# A nanobody against a bacterial anti-sigma factor antagonist

The starting design is a nanobody of 124 residues that lies along a strand, a loop and a helix of its target, a bacterial anti-sigma factor antagonist. All structures and binding outcomes here are computed predictions, and none has been measured.

Target sequence: MKKEPAPSNTRPRENRSNVVPLKGEIDLHVSPTVTAALNDVIDKKPERLVVDLSDVSYIDSAGLATLIQAMQKVEGYGGKFMLAGLQETVRSIFEISRLDQVFQIFPDADAALAG

Starting nanobody: QLQLVESGGGLVQAGGSLRLSCTASGRTYLMGWFRQGPGKEREFVASISESGGSTYYADSVKGRFTISRDNAKNTLYLQMNSLKSEDTAVYYCAKPNVVIGDDVNLDESLVKVWGKGTRVTVSS

Modelled complex:
Amino acid sequence: MKKEPAPSNTRPRENRSNVVPLKGEIDLHVSPTVTAALNDVIDKKPERLVVDLSDVSYIDSAGLATLIQAMQKVEGYGGKFMLAGLQETVRSIFEISRLDQVFQIFPDADAALAG
Amino acid sequence: QLQLVESGGGLVQAGGSLRLSCTASGRTYLMGWFRQGPGKEREFVASISESGGSTYYADSVKGRFTISRDNAKNTLYLQMNSLKSEDTAVYYCAKPNVVIGDDVNLDESLVKVWGKGTRVTVSS
Repeated sequence: MKKEPAPSNTRPRENRSNVVPLKGEIDLHVSPTVTAALNDVIDKKPERLVVDLSDVSYIDSAGLATLIQAMQKVEGYGGKFMLAGLQETVRSIFEISRLDQVFQIFPDADAALAG
Repeated sequence: QLQLVESGGGLVQAGGSLRLSCTASGRTYLMGWFRQGPGKEREFVASISESGGSTYYADSVKGRFTISRDNAKNTLYLQMNSLKSEDTAVYYCAKPNVVIGDDVNLDESLVKVWGKGTRVTVSS
């Protein structure tokens, strides 16, 4: 015996479209909604997930916790979780919290996808 | 702070048409319209993506109402045709606190900025 099964037509499709743009302010009020939206993408187990923060003007500790939880889930299945496009004010929040040392952060989504 | 100012409401007979406008004082992303009829909860009407390329409508207005925008003027529009008495409401322009992906779904709980509303009365 003998035959191997036919190759399955599986998988996650190409993960190039797994850039999640966020726009506006990410605070405690919206954190459950952001979590749910990120989880919907994470459930597909993309090889790379880029959260594009280029139009995010504010993030508080609840928003940061949301991103940390998403990162932990992605890294848990062996994927790569990346942030891109931090505005100066948001970048300062990450630096004060030392989260710039925790996340892979890129100048923009194209750079994140290339790395 | 971003401000939203609606205009264009008024009294109109059933079967008529009306166009609402909402001017924003700054850049907007996903935008939408909600309405609150007498004695009713506020309900979603329509939403439009930042580029204007994607739209979404409540079933009750689909085919009769058209949402559009002019980003050069920071203005959102709602063209309302074939108006019914059930369309009588205060109409609110709305901007969410956060926009995620390319989603055009606008949950009321995510609305950060509301206009003061413009009243539409449809008489028989």

Numbering is sequential along each chain, with no antibody scheme. Binder Asn97, Val99 and Gly101 form backbone hydrogen bonds with target Glu25, Lys23 and Pro21, respectively, while binder Val98, Ile100 and Leu110 rest against the helix. Salt bridges join binder Arg27, Glu50 and Lys112 to target Asp55, Lys23 and Glu25. This design is the first baseline, and only a variant predicted to be better displaces a baseline.

## The helix face

Binder Ile100 nestles among target Leu22, Thr33, Val34 and Ala37. Could valine in place of Ile100 give a tighter hold? No, the predicted hold is looser. The variant cannot be placed reliably, perhaps because valine, one carbon smaller, underfills this largely hydrophobic pocket.

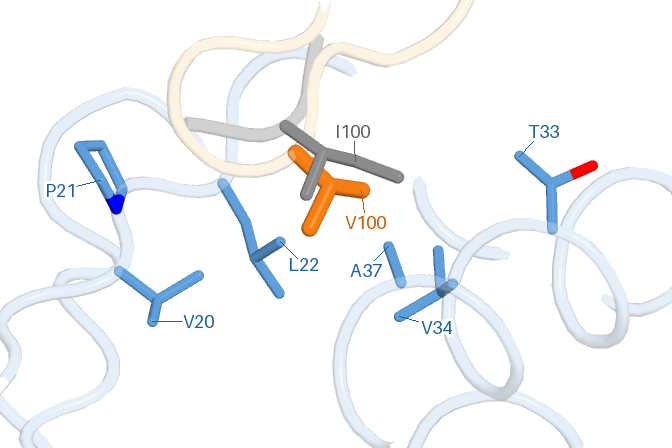
Valine (orange) in place of binder Ile100 (gray), with target residues including Leu22, Val34 and Ala37 in blue. These views use one predicted model apiece and draw its polar contacts as dashes; a bond that most other predictions lack is treated as absent in the text.

The backbone of binder Ser109 hydrogen bonds to target His29. Is binding lost with glycine in place of Ser109? No, it is predicted to be preserved. Glycine only grazes His29, suggesting that serine contributes little, but without a gain the baseline stands.

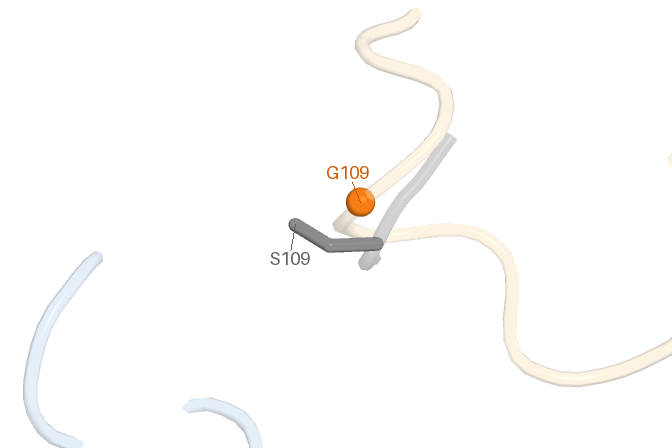
Glycine in place of binder Ser109, with no target residue near enough to show.

Binder Leu110 leans on target Val30 and Thr33. Is tyrosine in place of Leu110 an upgrade? No, a predicted downgrade. No dependable arrangement of the complex emerges, and the larger, rigid ring may fit poorly against the helix.

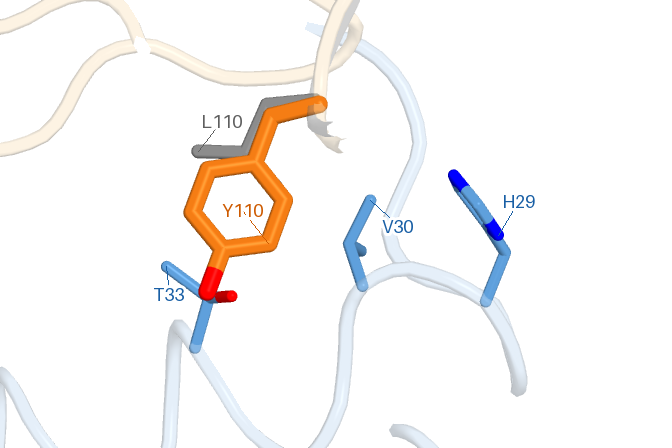
Tyrosine in place of binder Leu110, overlaid on the baseline pose beside target His29, Val30 and Thr33.

Binder Ile100 still sits between target Leu22 and the helix. Would asparagine in place of Ile100 hurt the grip? Yes, it is expected to weaken binding. The binder's position becomes uncertain, plausibly because a polar amide gives up water here and finds few hydrogen bond partners in return.

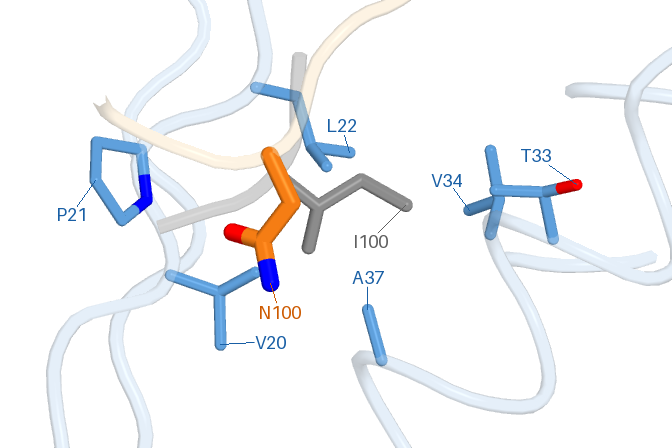
Asparagine in place of binder Ile100, near target Leu22, Thr33, Val34 and Ala37.

## The strand edge

Binder Gly101 bonds to the backbone of target Pro21. Could asparagine in place of Gly101 tighten the hold? Yes, the modelled hold is tighter, and Asn101 joins the baseline. The backbone bond persists, binder Asp102 gains a salt bridge to target Lys23, and binder Asn97 meets target His29, although binder Val98 leaves target Val34. Being less flexible than glycine, asparagine may steady the binding loop.

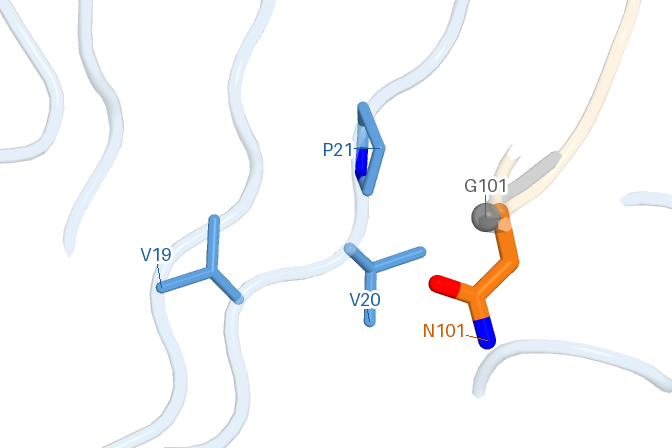
Asparagine in place of binder Gly101, beside target Val19, Val20 and Pro21.

Binder Asp102 now pairs with target Lys23. Is binding lost with phenylalanine in place of Asp102? Yes, predicted binding declines sharply. The variant has no trustworthy binding mode, and the likely cost is trading a complementary charge for a bulky ring that cannot form a salt bridge.

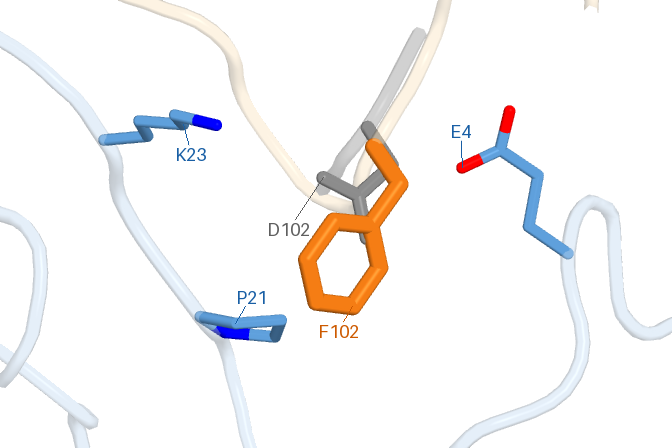
Phenylalanine in place of binder Asp102, with target Glu4, Pro21 and Lys23.

Binder Val99 meets target Lys23 backbone to backbone. Is glutamate in place of Val99 an upgrade? Yes, a computed upgrade, and Glu99 is carried forward. It keeps the hydrogen bond and also lies against Lys23, while binder Asn97 loses one bond to target Glu25 and its contact with target His29 and Val30. A longer, flexible polar side chain may suit the lysine's surroundings better than branched valine.

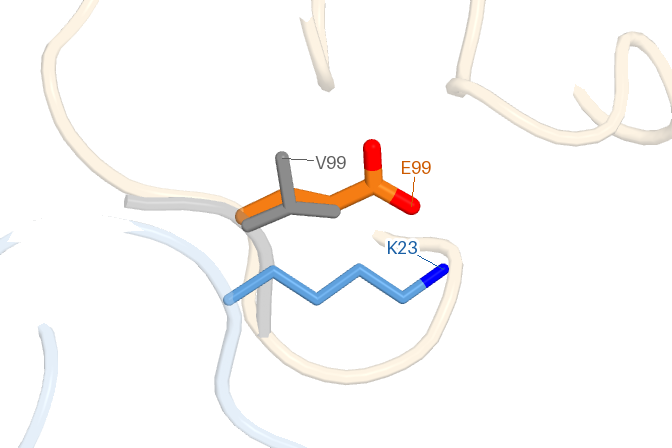
Glutamate in place of binder Val99, beside target Lys23.

## The charged rim and the pocket

In this baseline, binder Lys112 only brushes target Glu25 and Asp27. Would tyrosine in place of Lys112 hurt the grip? No, predicted binding holds steady, and lysine stays. Tyrosine finds no lasting contact, which suggests that this position bears little of the load.

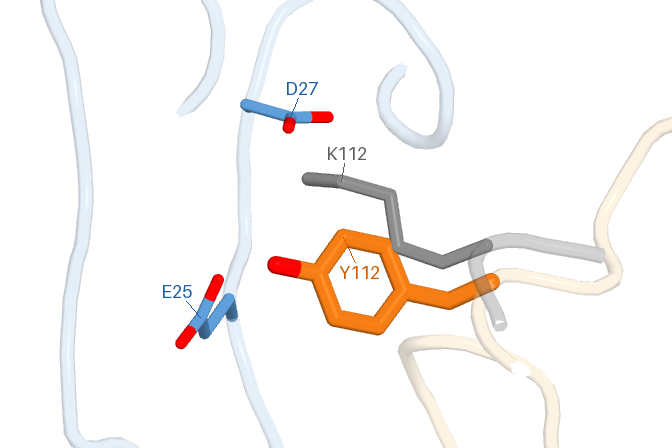
Tyrosine in place of binder Lys112, near target Glu25 and Asp27.

Binder Glu50 forms a salt bridge with target Lys23. Could valine in place of Glu50 give a tighter hold? No, the computed hold is looser. Valine still touches Lys23, but the binder shifts, and its Tyr29 gains a hydrogen bond to the backbone of target Asp55. That apparently fails to repay the lost charge pair.

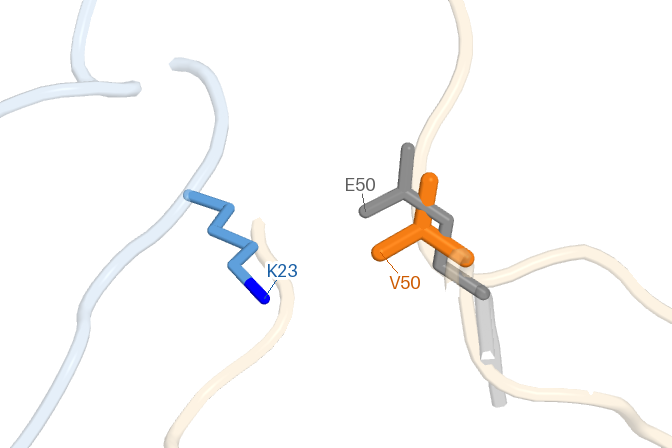
Valine in place of binder Glu50, beside target Lys23.

Binder Ile100 retains its contacts with target Leu22, Thr33, Val34 and Ala37. Is binding lost with methionine in place of Ile100? Yes, modelled binding falls steeply. Methionine misses Thr33 while reaching the others. Hydrophobicity alone seems insufficient, and the pocket probably favors isoleucine's particular size and branching.

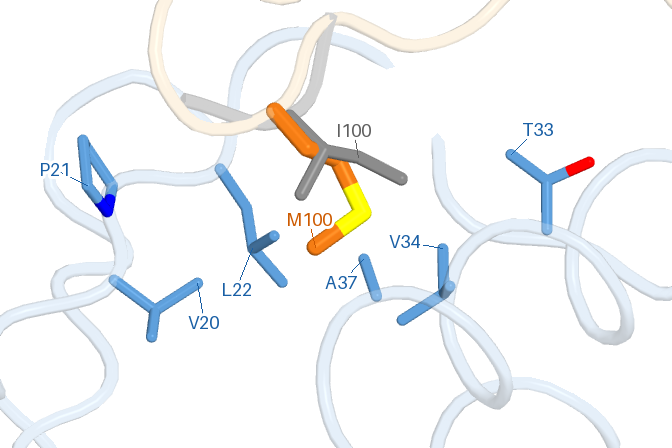
Methionine in place of binder Ile100, among target Leu22, Thr33, Val34 and Ala37.

## Target Lys23 and the neighboring loops

Binder Tyr29 rests on target Lys23 and Gly24. Is phenylalanine in place of Tyr29 an upgrade? Yes, a predicted upgrade, so Phe29 enters the baseline. The ring keeps both contacts and adds target Asp55, perhaps settling more comfortably without a hydroxyl to accommodate.

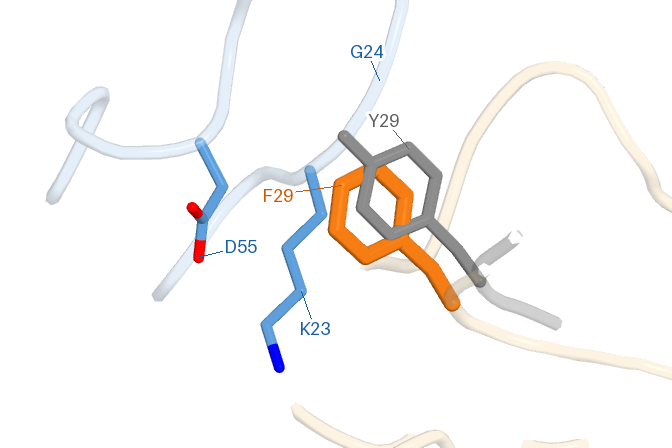
Phenylalanine in place of binder Tyr29, with target Lys23, Gly24 and Asp55.

Binder Glu99 lies against target Lys23 and bonds to its backbone. Would threonine in place of Glu99 hurt the grip? Yes, it is expected to weaken binding greatly. Threonine keeps only the backbone bond, and binder Asn101 loses its packing against target Val20 and Pro21. Binder Asp102 gains a salt bridge to target Lys23 and binder Leu110 touches target Thr33, but these do not compensate. A short, branched side chain may seat the loop poorly.

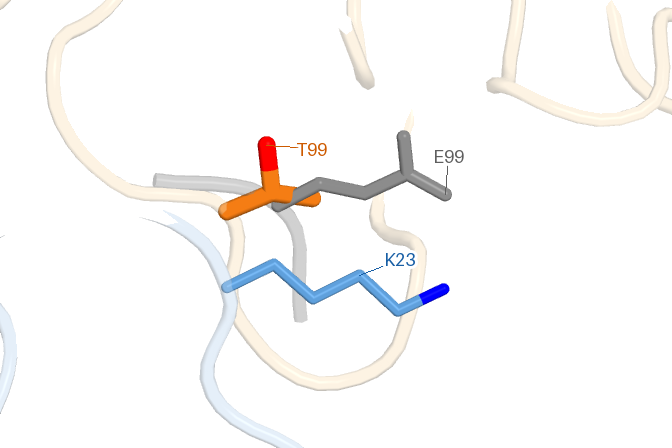
Threonine in place of binder Glu99, beside target Lys23, with the baseline binder overlaid on the new pose.

Could tyrosine in place of Glu99, that same partner of target Lys23, tighten the hold? No, the predicted hold is far looser. The complex cannot be modelled with confidence, and a broad, rigid ring may be too bulky here.

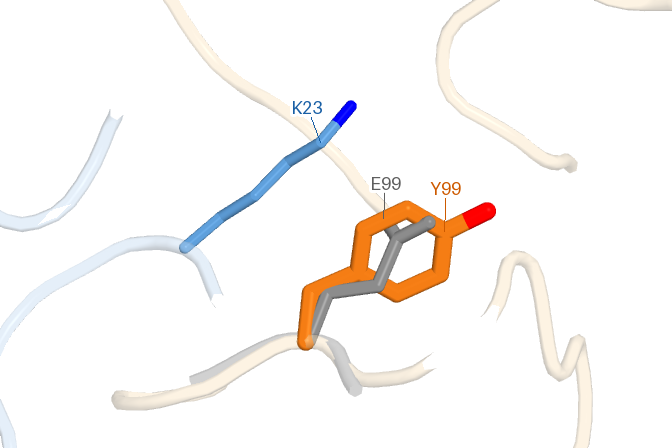
Tyrosine in place of binder Glu99, beside target Lys23.

Binder Asn97 now makes just its backbone bond with target Glu25. Is binding lost with isoleucine in place of Asn97? Yes, computed binding declines. Isoleucine keeps the bond and adds packing against target Glu25, His29 and Val30, so the contacts do not explain the decline.

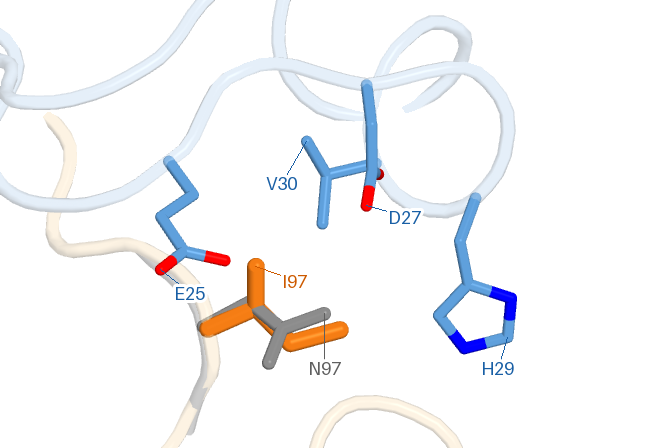
Isoleucine in place of binder Asn97, near target Glu25, Asp27, His29 and Val30.

Is serine in place of Asn97, again at the bond to target Glu25, an upgrade? No, more of a predicted sidegrade, and asparagine stays. The backbone bond survives, suggesting that either small polar side chain serves.

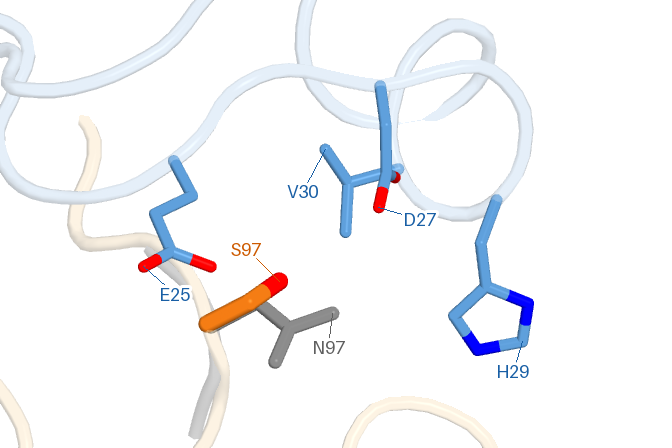
Serine in place of binder Asn97, near target Glu25, Asp27, His29 and Val30.

Binder Glu99 sets a negatively charged residue against target Lys23. Would glutamine in place of Glu99 hurt the grip? No, binding is expected to hold steady, and the baseline keeps glutamate. Glutamine retains the backbone bond without the packing. Binder Asn97 gains a hydrogen bond to target Asp27, binder Arg27 nears the likewise positive Lys23, and binder Asn101 loses packing against target Pro21. Length and flexibility therefore seem to matter more than charge.

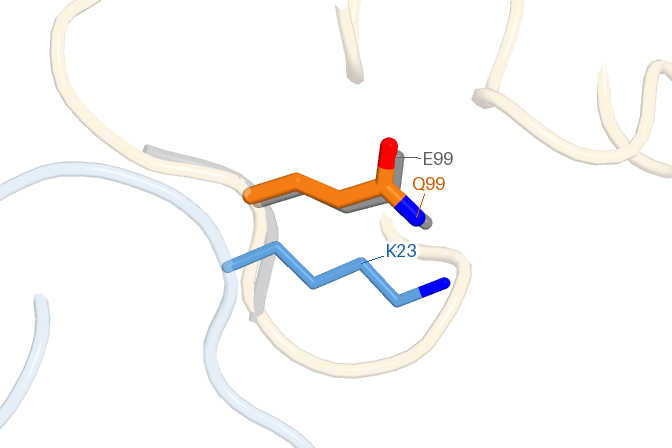
Glutamine in place of binder Glu99, beside target Lys23.

Binder Phe29 spans target Lys23, Gly24 and Asp55. Could leucine in place of Phe29 give a tighter hold? No, the modelled hold is much looser. Leucine reaches only Lys23, probably because it lacks the breadth of a flat aromatic ring.

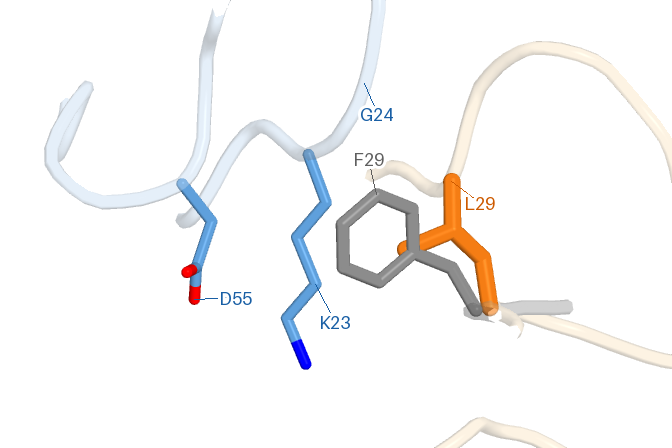
Leucine in place of binder Phe29, with target Lys23, Gly24 and Asp55.

## The whole interface

The best design carries phenylalanine in place of Tyr29, glutamate in place of Val99 and asparagine in place of Gly101. It is predicted to bind far better than the start, with a confidently modelled interface.

Final nanobody: QLQLVESGGGLVQAGGSLRLSCTASGRTFLMGWFRQGPGKEREFVASISESGGSTYYADSVKGRFTISRDNAKNTLYLQMNSLKSEDTAVYYCAKPNVEINDDVNLDESLVKVWGKGTRVTVSS

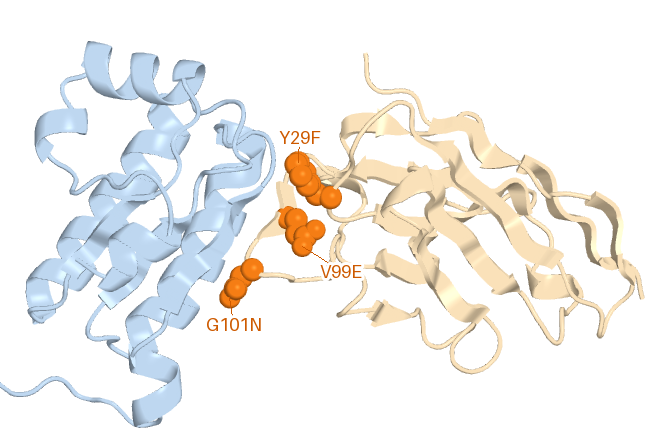
The final complex, with the target pale blue, the binder pale orange and its Phe29, Glu99 and Asn101 side chains as orange spheres.

The predictions favor a binder whose positions 97, 99 and 101 pair with the backbone of target Glu25, Lys23 and Pro21. They prefer a small polar side chain at 97, glutamate or glutamine at 99, and asparagine over glycine at 101, with Ile100 filling the pocket between strand and helix. Around target Lys23, they favor phenylalanine at binder position 29 and acidic residues at 50 and 102. Binder positions 109 and 112 appear more forgiving, though each is tested with only one replacement.

The same predictions argue against valine, asparagine or methionine at 100, short branched or aromatic side chains at 99, isoleucine at 97, leucine at 29, tyrosine at 110, and hydrophobic replacements for the acids at 50 and 102.